Biochemist: The target is an SRPBCC family protein from Bacteroidota, or possibly one domain of it.

Target sequence: MTEFISERVEVTAPRSDVYNFLSDFTNFEHLMPEQIKNWKADEESCSFRIEGMADLSMRIASKSQDKNIHIVADGKNPIDYTLDCYLFEKSEDSCKVEIAFQADLNPFIKAMAARPLQNFVDMLAERLQKHFA

Starting minibinder: NESEAELIRLLYAIAFFGPDGEEMLKYFEKFIRALEEGDEEAMRKVIAEYEEFLREREERRGLPPEDVEERRRLEEEIRRQ

Predicted structure:
């Protein structure tokens, strides 16, 4: 099992507000790059296509109030993976967030995957921070 | 194998949006070709070249130990629910 964890970002909003935002996949469109196509989402799931290269589909599998949103691959995907959003207490009006991606990767794939996947989770965390800035 | 190739194509797509995307994509294209041909020697060569390319860039630093421990404790708490 290989894991890529974002930088821990400070988000200038109450932890509950960030939790509620992340609990609704229709909000994730605001975090995604413009190059995605065929974006479809409801509160619990989303699907999209990256410009003729890959189809991705995922859903919220479980939630822990104000602490975690656990997302799993569901439907058409190149592999199984999980995506977790972790929220940490900071103050009444701020919190800290980490985003983690996990998948089973063989050594050749892991060697190629490390930088893009690390950049991806860091991008999501940064865009979340900017959204509430 | 085919699922591995699909994964590399996903990583190619993700890399496309990064600041070094165009240069990184050249290594992914070479790797996909080697993978589809089953040429393990070619795959190792591409990885070696790719790792040299990455060495010329800044590397991400690890998280502070206290942040790692805090996340581990949160994960344990979540599992108990």
């Amino acid at each position: 099992m290989t894991e890529f964890i974002s930088e821990r970002v400070e988000v200038t909003a109450p932890r509950s507000d960030v939790y509620n935002f992340l609990s609704d996949f229709t909000n994730f469109e605001h975090l995604m790059p413009e190059q995605i196509k065929n974006w479809k989402a409801d509160e619990e799931s989303c699907s999209f296509r990256i410009e003729g290269m890959a189809d991705l589909s995922m859903r919220i599998a479980s939630k822990s109030q104000d602490k975690n949103i656990h997302i799993v691959a569901d439907g058409k995907n190149p592999i199984d993976y999980t995506l977790d959003c972790y929220l940490f207490e900071k103050s009444e009006d701020s919190c800290k967030v980490e985003i983690a991606f996990q998948a089973d990767l063989n050594p050749f794939i892991k060697a190629m995957a490390a930088r893009p996947l690390q950049n991806f989770v860091d991008m999501l965390a940064e865009r979340l921070q900017k959204h509430f800035a | 194998n085919e699922s591995e190739a699909e994964l590399i194509r996903l990583l190619y797509a993700i890399a496309f949006f990064g600041p070094d995307g165009e240069e990184m994509l050249k290594y992914f294209e070479k790797f996909i070709r080697a993978l589809e041909e089953g040429d393990e020697e070619a795959m190792r060569k591409v990885i070696a070249e790719y790792e040299e390319f990455l060495r010329e860039r800044e590397e991400r630093r690890g998280l502070p130990p206290e942040d790692v421990e805090e996340r581990r404790r949160l994960e344990e708490e979540i599992r108990r629910q």

All structures and binding effects here are computed, not measured. What do the binder mutations L11→F and E77→Y do?

Structural biologist: Predicted binding is essentially unchanged, so the starting design stays as the template. In helix 1, F11 keeps the leucine's contacts with target A113 and L117 and adds I109. In helix 4, Y77 gives up a salt bridge to target K67, which may therefore be dispensable.

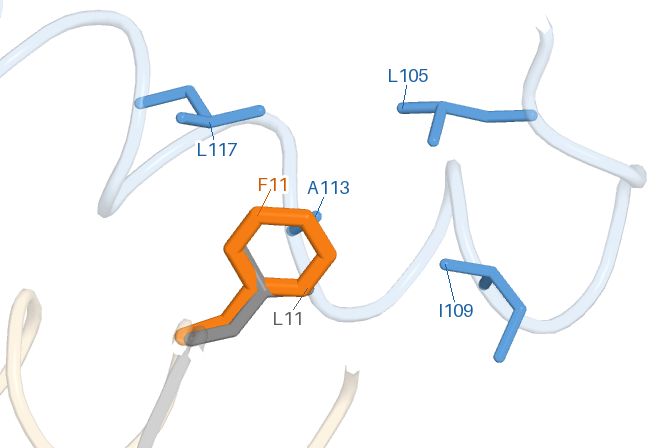
L11→F beside target L105, I109, A113 and L117, with the old side chain gray, the new one orange and target residues blue. In every panel, a dashed line is a polar contact in that particular model; some don't hold up in repeat predictions, and the text doesn't count them.

Biochemist: What about L11→A, Y12→I, F28→L and I47→R?

Structural biologist: This candidate scores below the template. A11 no longer reaches target L117, I12 loses target M53, and L28 keeps target M112 but not P116. R47, in helix 3, retains its contacts but puts a charge against target F108, A111 and M112. Less hydrophobic coverage is a plausible cause.

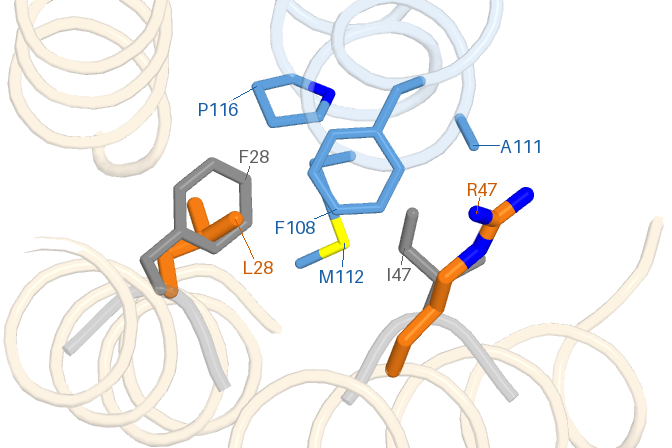
I47→R and F28→L near target F108, A111, M112 and P116.

Biochemist: And E4→T, F17→S, F28→I and Y50→I?

Structural biologist: Computed binding drops sharply, and the binder cannot be placed reliably. In the template, E4 hydrogen-bonds to target N106, F17 lies against target P33 and Q35, and F28 and Y50 flank target M112, with Y50 also bonding to its backbone. Removing three aromatic rings together may cost too much surface.

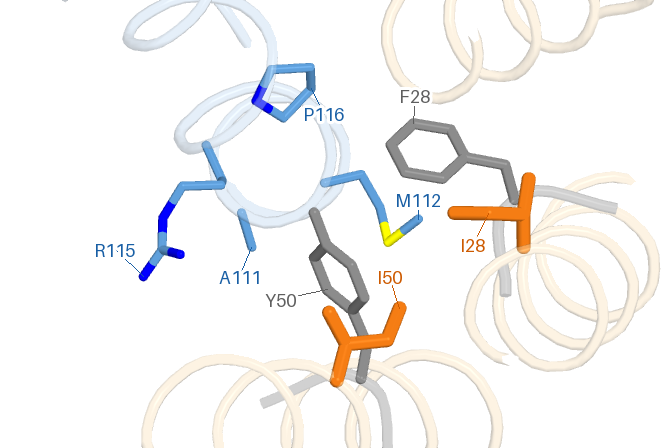
Y50→I and F28→I near target A111, M112, R115 and P116.

Biochemist: Suppose I14→W, I47→W, E59→W and E70→W go in together.

Structural biologist: That is predicted to be severely damaging, again with no trustworthy arrangement. Tryptophan may be too bulky where I14 meets target P116 and F120, or where I47 meets target F108. It also cannot reproduce E70's salt bridge to target R8. The loop residue E59 has no stable partner to lose.

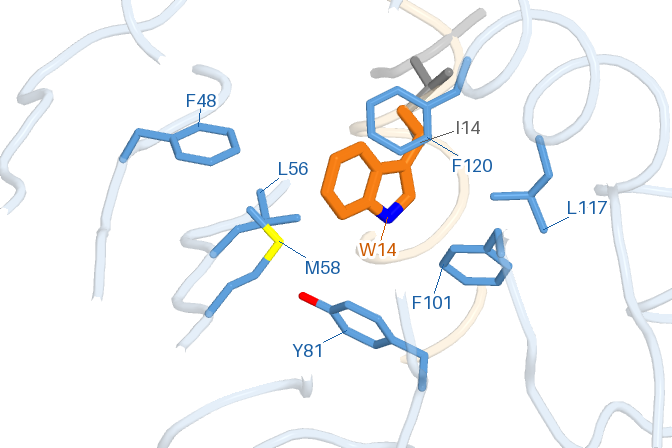
I14→W with target F48, L56, M58, Y81, F101, L117 and F120.

Biochemist: How do I47→A and R71→F fare?

Structural biologist: They score far below the template, and the placement is uncertain. Alanine shortens the side chain facing target F108. The template's R71 pairs with target E3 and E98 while lying along I5, Y86 and F88. Phenylalanine cannot supply that charge, which may matter on these acidic strands.

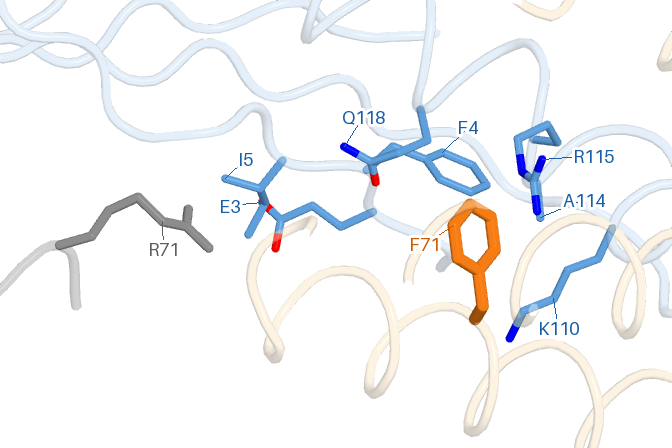
R71→F, laid onto the earlier design's pose, with target E3, F4, I5, K110, A114, R115 and Q118.

Biochemist: What happens with E4→L, E40→D, I47→V and E70→L?

Structural biologist: Predicted binding is reduced. L4 still touches target I109 but cannot hydrogen-bond to N106. The shorter D40 and V47 lose target F108 and A111, respectively, and L70 lets go of target R8 and F88. The losses are spread too widely to blame one mutation.

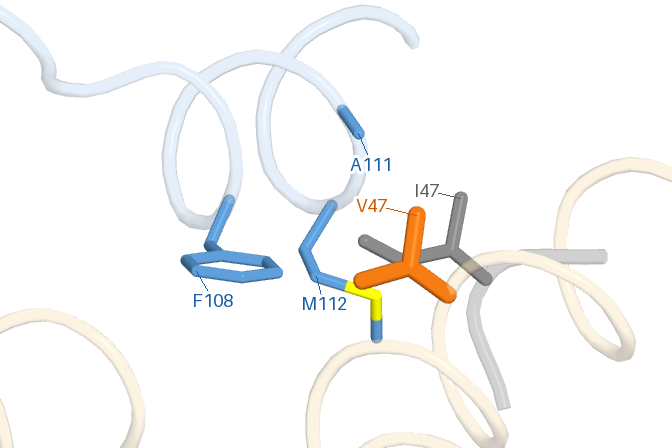
I47→V beside target F108, A111 and M112.

Biochemist: And E4→D, L10→V, E58→M and E77→R?

Structural biologist: These are predicted to be tolerated, though the binder shifts and the template stays. D4 lacks the bond to target N106, and V10 only grazes target I50, A54 and P78. Meanwhile M58 settles against target R115, and R77 swaps target K67 for a salt bridge with E3. Gains and losses may cancel.

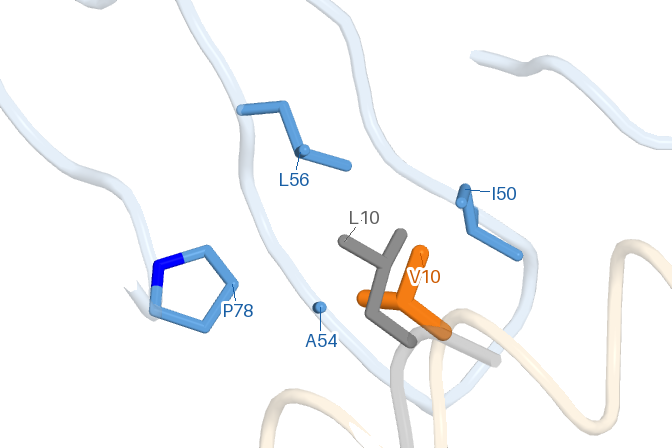
L10→V near target I50, A54, L56 and P78.

Biochemist: What comes of L10→I, F17→Y, I47→A and D67→S?

Structural biologist: Computed binding goes down. I10 trades target A54 and L56 for I50 and M53, Y17 moves to target N119 and M123, and A47 loses target F108. S67 gives up both a salt bridge and a backbone hydrogen bond to target R8. That polar anchor in helix 4 is a plausible, though unisolated, cause.

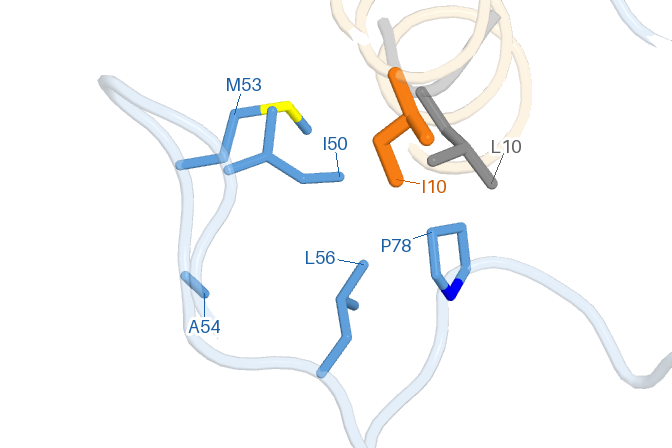
L10→I among target I50, M53, A54, L56 and P78.

Biochemist: How about L10→I with A15→G, V46→I and P64→K?

Structural biologist: Predicted binding is improved, and this becomes the template. I10 nestles among target I50, M53, L56 and P78, a largely nonpolar patch that may suit its branched shape. Binder I14 gains target I50, and binder S3 bonds to the backbone of target P78. G15 drops the contact with target P116, while I46 and K64 have no lasting partners, so any contribution from them is probably indirect.

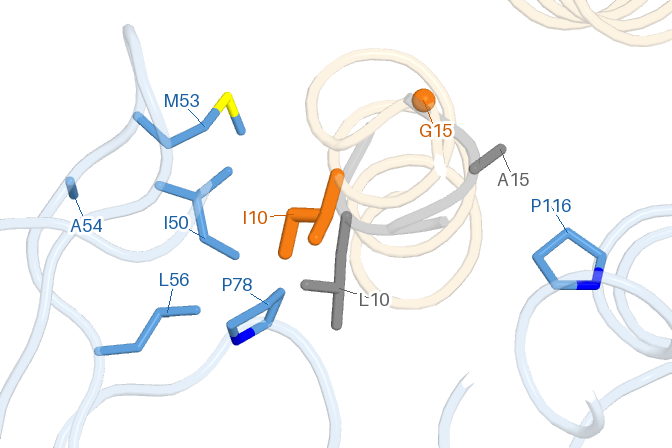
L10→I and A15→G with target I50, M53, A54, L56, P78 and P116.

Biochemist: On that template, what do Y27→K and E70→I do?

Structural biologist: They are predicted to be damaging. Position 27, in helix 2, just brushes target M112 either way. I70 loses salt bridges to target R8 and K96 and contact with F88, and binder D67 loses its backbone bond to R8. This suggests the two acidic residues support each other.

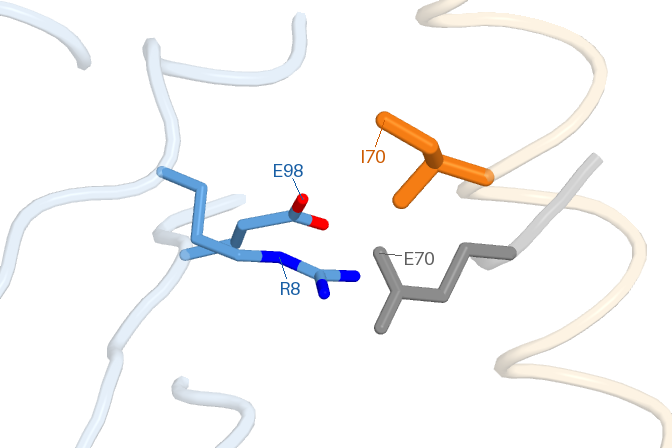
E70→I near target R8 and E98, with the old binder laid onto the new pose.

Biochemist: And F28→L, D67→S, R71→F and E75→I?

Structural biologist: Computed binding falls steeply, and the binder shifts. L28 hardly reaches target M112. S67, F71 and I75 all disengage, giving up salt bridges to target R8 and E98 and a hydrogen bond to Y86. Helix 4 seems to need polar side chains to hold this face.

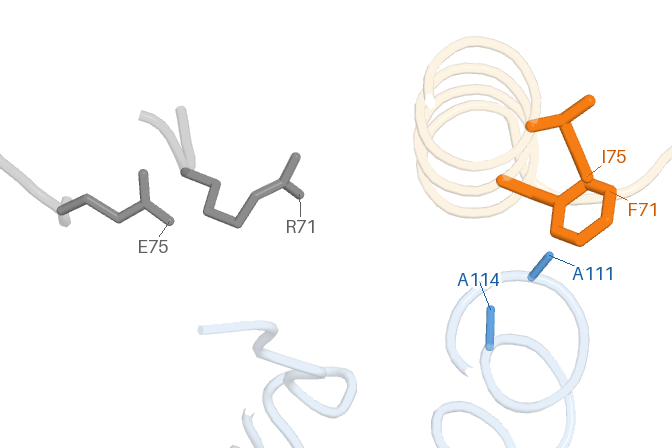
R71→F and E75→I with target A111 and A114, the old binder laid onto the new pose.

Biochemist: What if D67→S and R71→F come with S3→E and R73→E?

Structural biologist: The candidate scores below the template. Binder E3 stays beside target P78 without the backbone bond, and position 73 has no regular partner before or after. S67 and F71 again detach, and even the unmutated E70 loses target R8 and F88, suggesting an interdependent network.

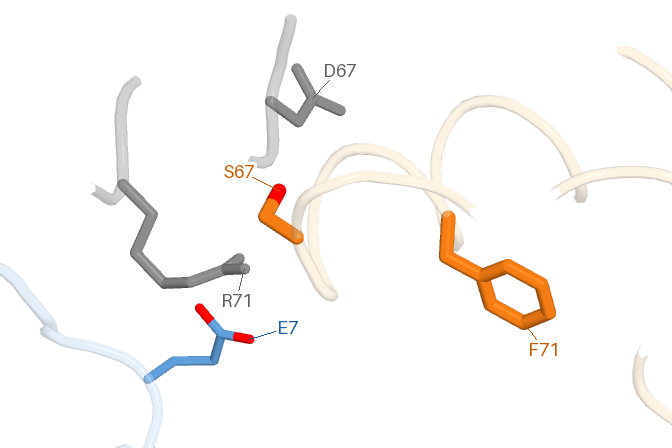
R71→F and D67→S with target E7, the old binder laid onto the new pose.

Biochemist: What is the effect of F28→Y, M43→F, Y50→I and E58→D?

Structural biologist: Predicted binding is greatly reduced. Y28 leaves target M112 and P116, D58 loses a faint contact with target R115, and F43 keeps target F108. I50 still touches target M112 but has no hydroxyl for its backbone. Both candidates with Y50→I fare badly, though both also alter F28.

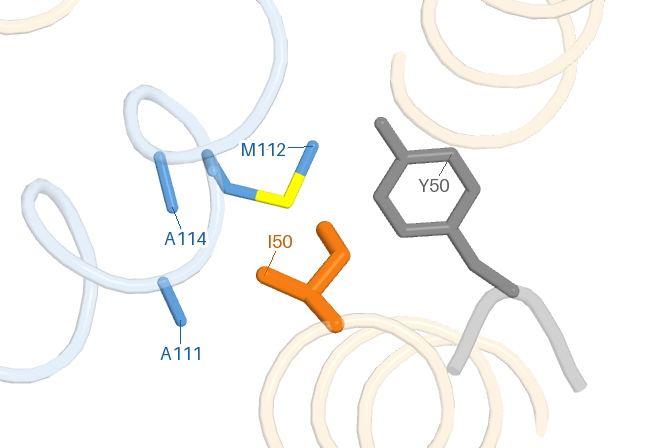
Y50→I near target A111, M112 and A114, with the old binder laid onto the new pose.

Biochemist: And the pair E4→Y and I10→E?

Structural biologist: Computed binding goes down. Y4 keeps target I109 but loses N106, a loss the tolerated E4→D candidate shares. That points tentatively to E10, which loses target P78 and sets a carboxylate against I50, M53 and L56, where shedding its water is likely costly.

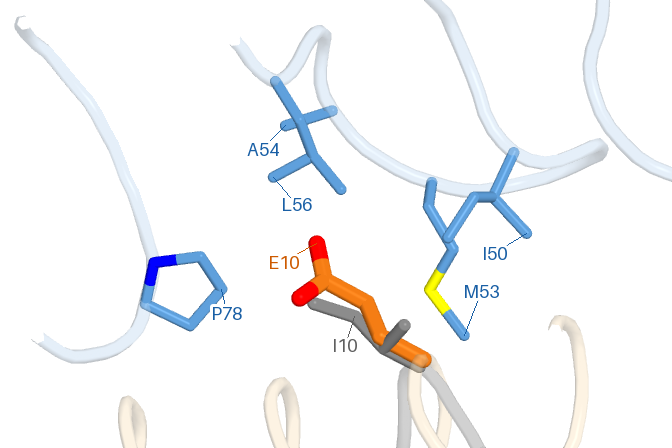
I10→E among target I50, M53, A54, L56 and P78.

Biochemist: What about I8→L and F16→G?

Structural biologist: The pair is predicted to be advantageous and joins the template. In helix 1, L8 touches target M112 as well as I109. G16 gives up the ring's contact with target N119, but the backbone of binder G15 now bonds to that residue, while binder I14 and F17 reach target F120 and M123. Glycine may let the loop settle closer, though either mutation could be responsible.

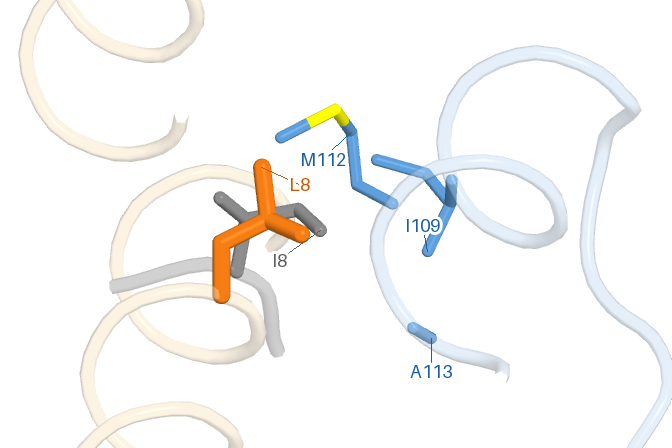
I8→L beside target I109, M112 and A113.

Biochemist: How do S3→W, E4→L, M24→Q and E70→W compare?

Structural biologist: They score far below the template, with the binder displaced. W3 meets target P78 and I79, L4 loses target N106, and Q24 largely withdraws from target R115 and P116. W70 abandons target R8 and F88 for A114, as helix 4 moves toward the target's helix. Losing the acidic anchor may permit that drift.

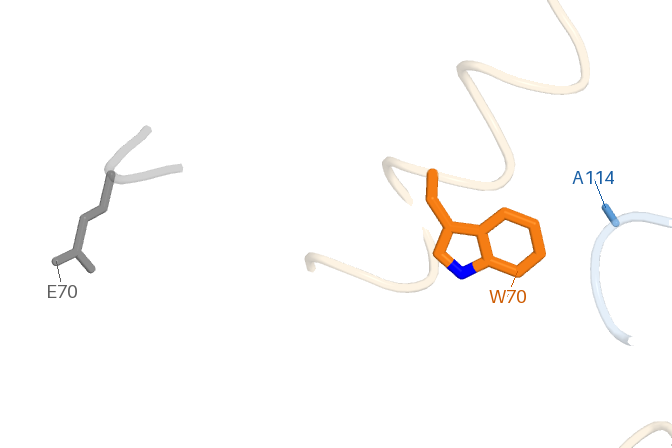
E70→W near target A114, with the old binder laid onto the new pose.

Biochemist: And D20→Y with I47→A?

Structural biologist: Predicted binding is about unchanged, so the template stays. Y20 forfeits a loop salt bridge to target R115. A47 loses target F108, but binder Y50 and E51 move against target A111, perhaps compensating. So I47→A need not explain the earlier declines, which strengthens the suspicion on R71→F and D67→S.

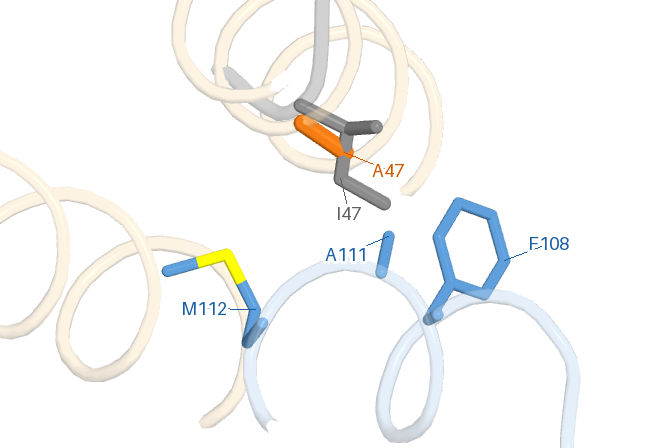
I47→A near target F108, A111 and M112.

Biochemist: What do L11→I, D20→Y, F28→L and E29→D give?

Structural biologist: Computed binding goes up, and these are carried forward. I11 keeps target A113 and L117 and adds P116, perhaps fitting that nonpolar helix better. Y20 loses target R115, but binder E58 now pairs with it and the backbone of binder L54 bonds to it. L28 only skims target M112, and D29 has no stable partner. No single mutation can take the credit.

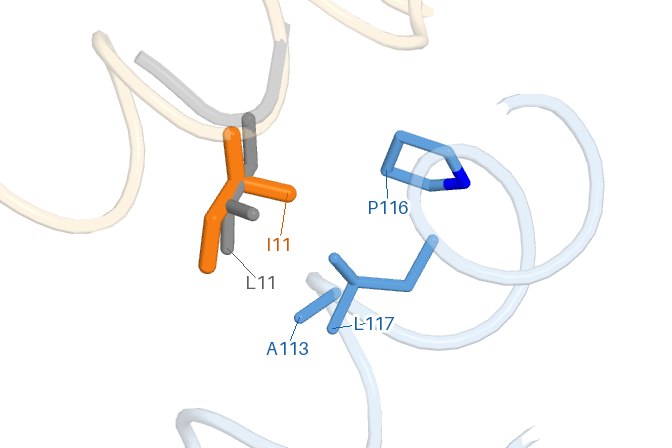
L11→I beside target A113, P116 and L117.

Biochemist: Which design is best overall?

Structural biologist: That last candidate, which scores far above the start and has a confidently predicted interface. It carries I8→L, L10→I, L11→I, A15→G, F16→G, D20→Y, F28→L, E29→D, V46→I and P64→K.

Final sequence: NESEAELLRIIYAIGGFGPYGEEMLKYLDKFIRALEEGDEEAMRKIIAEYEEFLREREERRGLKPEDVEERRRLEEEIRRQ

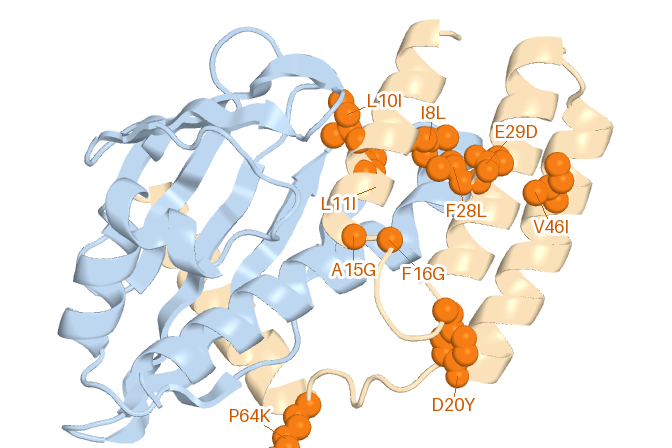
The final complex, with the target pale blue, the binder pale orange and side chains that differ from the start as orange spheres.

Biochemist: What does this target want from a binder?

Structural biologist: The predictions favor a hydrophobic grip on one region and charge pairing on another, although every mutation comes in a group. Helix 1 does best with medium aliphatic side chains: leucine at 8 against target I109 and M112, isoleucine at 10 against target I50 and M53, isoleucine at 11 against target A113, P116 and L117, and isoleucine at 14 against target F120. Glycines at 15 and 16 accompany a backbone bond to target N119. Binder F31, M43, I47 and Y50 cover the patch formed by target F108 and M112.

On the target's strands and adjoining loop, the predictions favor acidic D67 and E70 for target R8, and R71 for target E98, Y86 and F88. Every candidate that replaces one of those three scores lower. Positions 20, 28, 47 and 77 allow some change. The things to avoid are stripping those helix 4 charges, placing a charge in the nonpolar patch at position 10, replacing Y50 with isoleucine, and crowding the interface with tryptophans.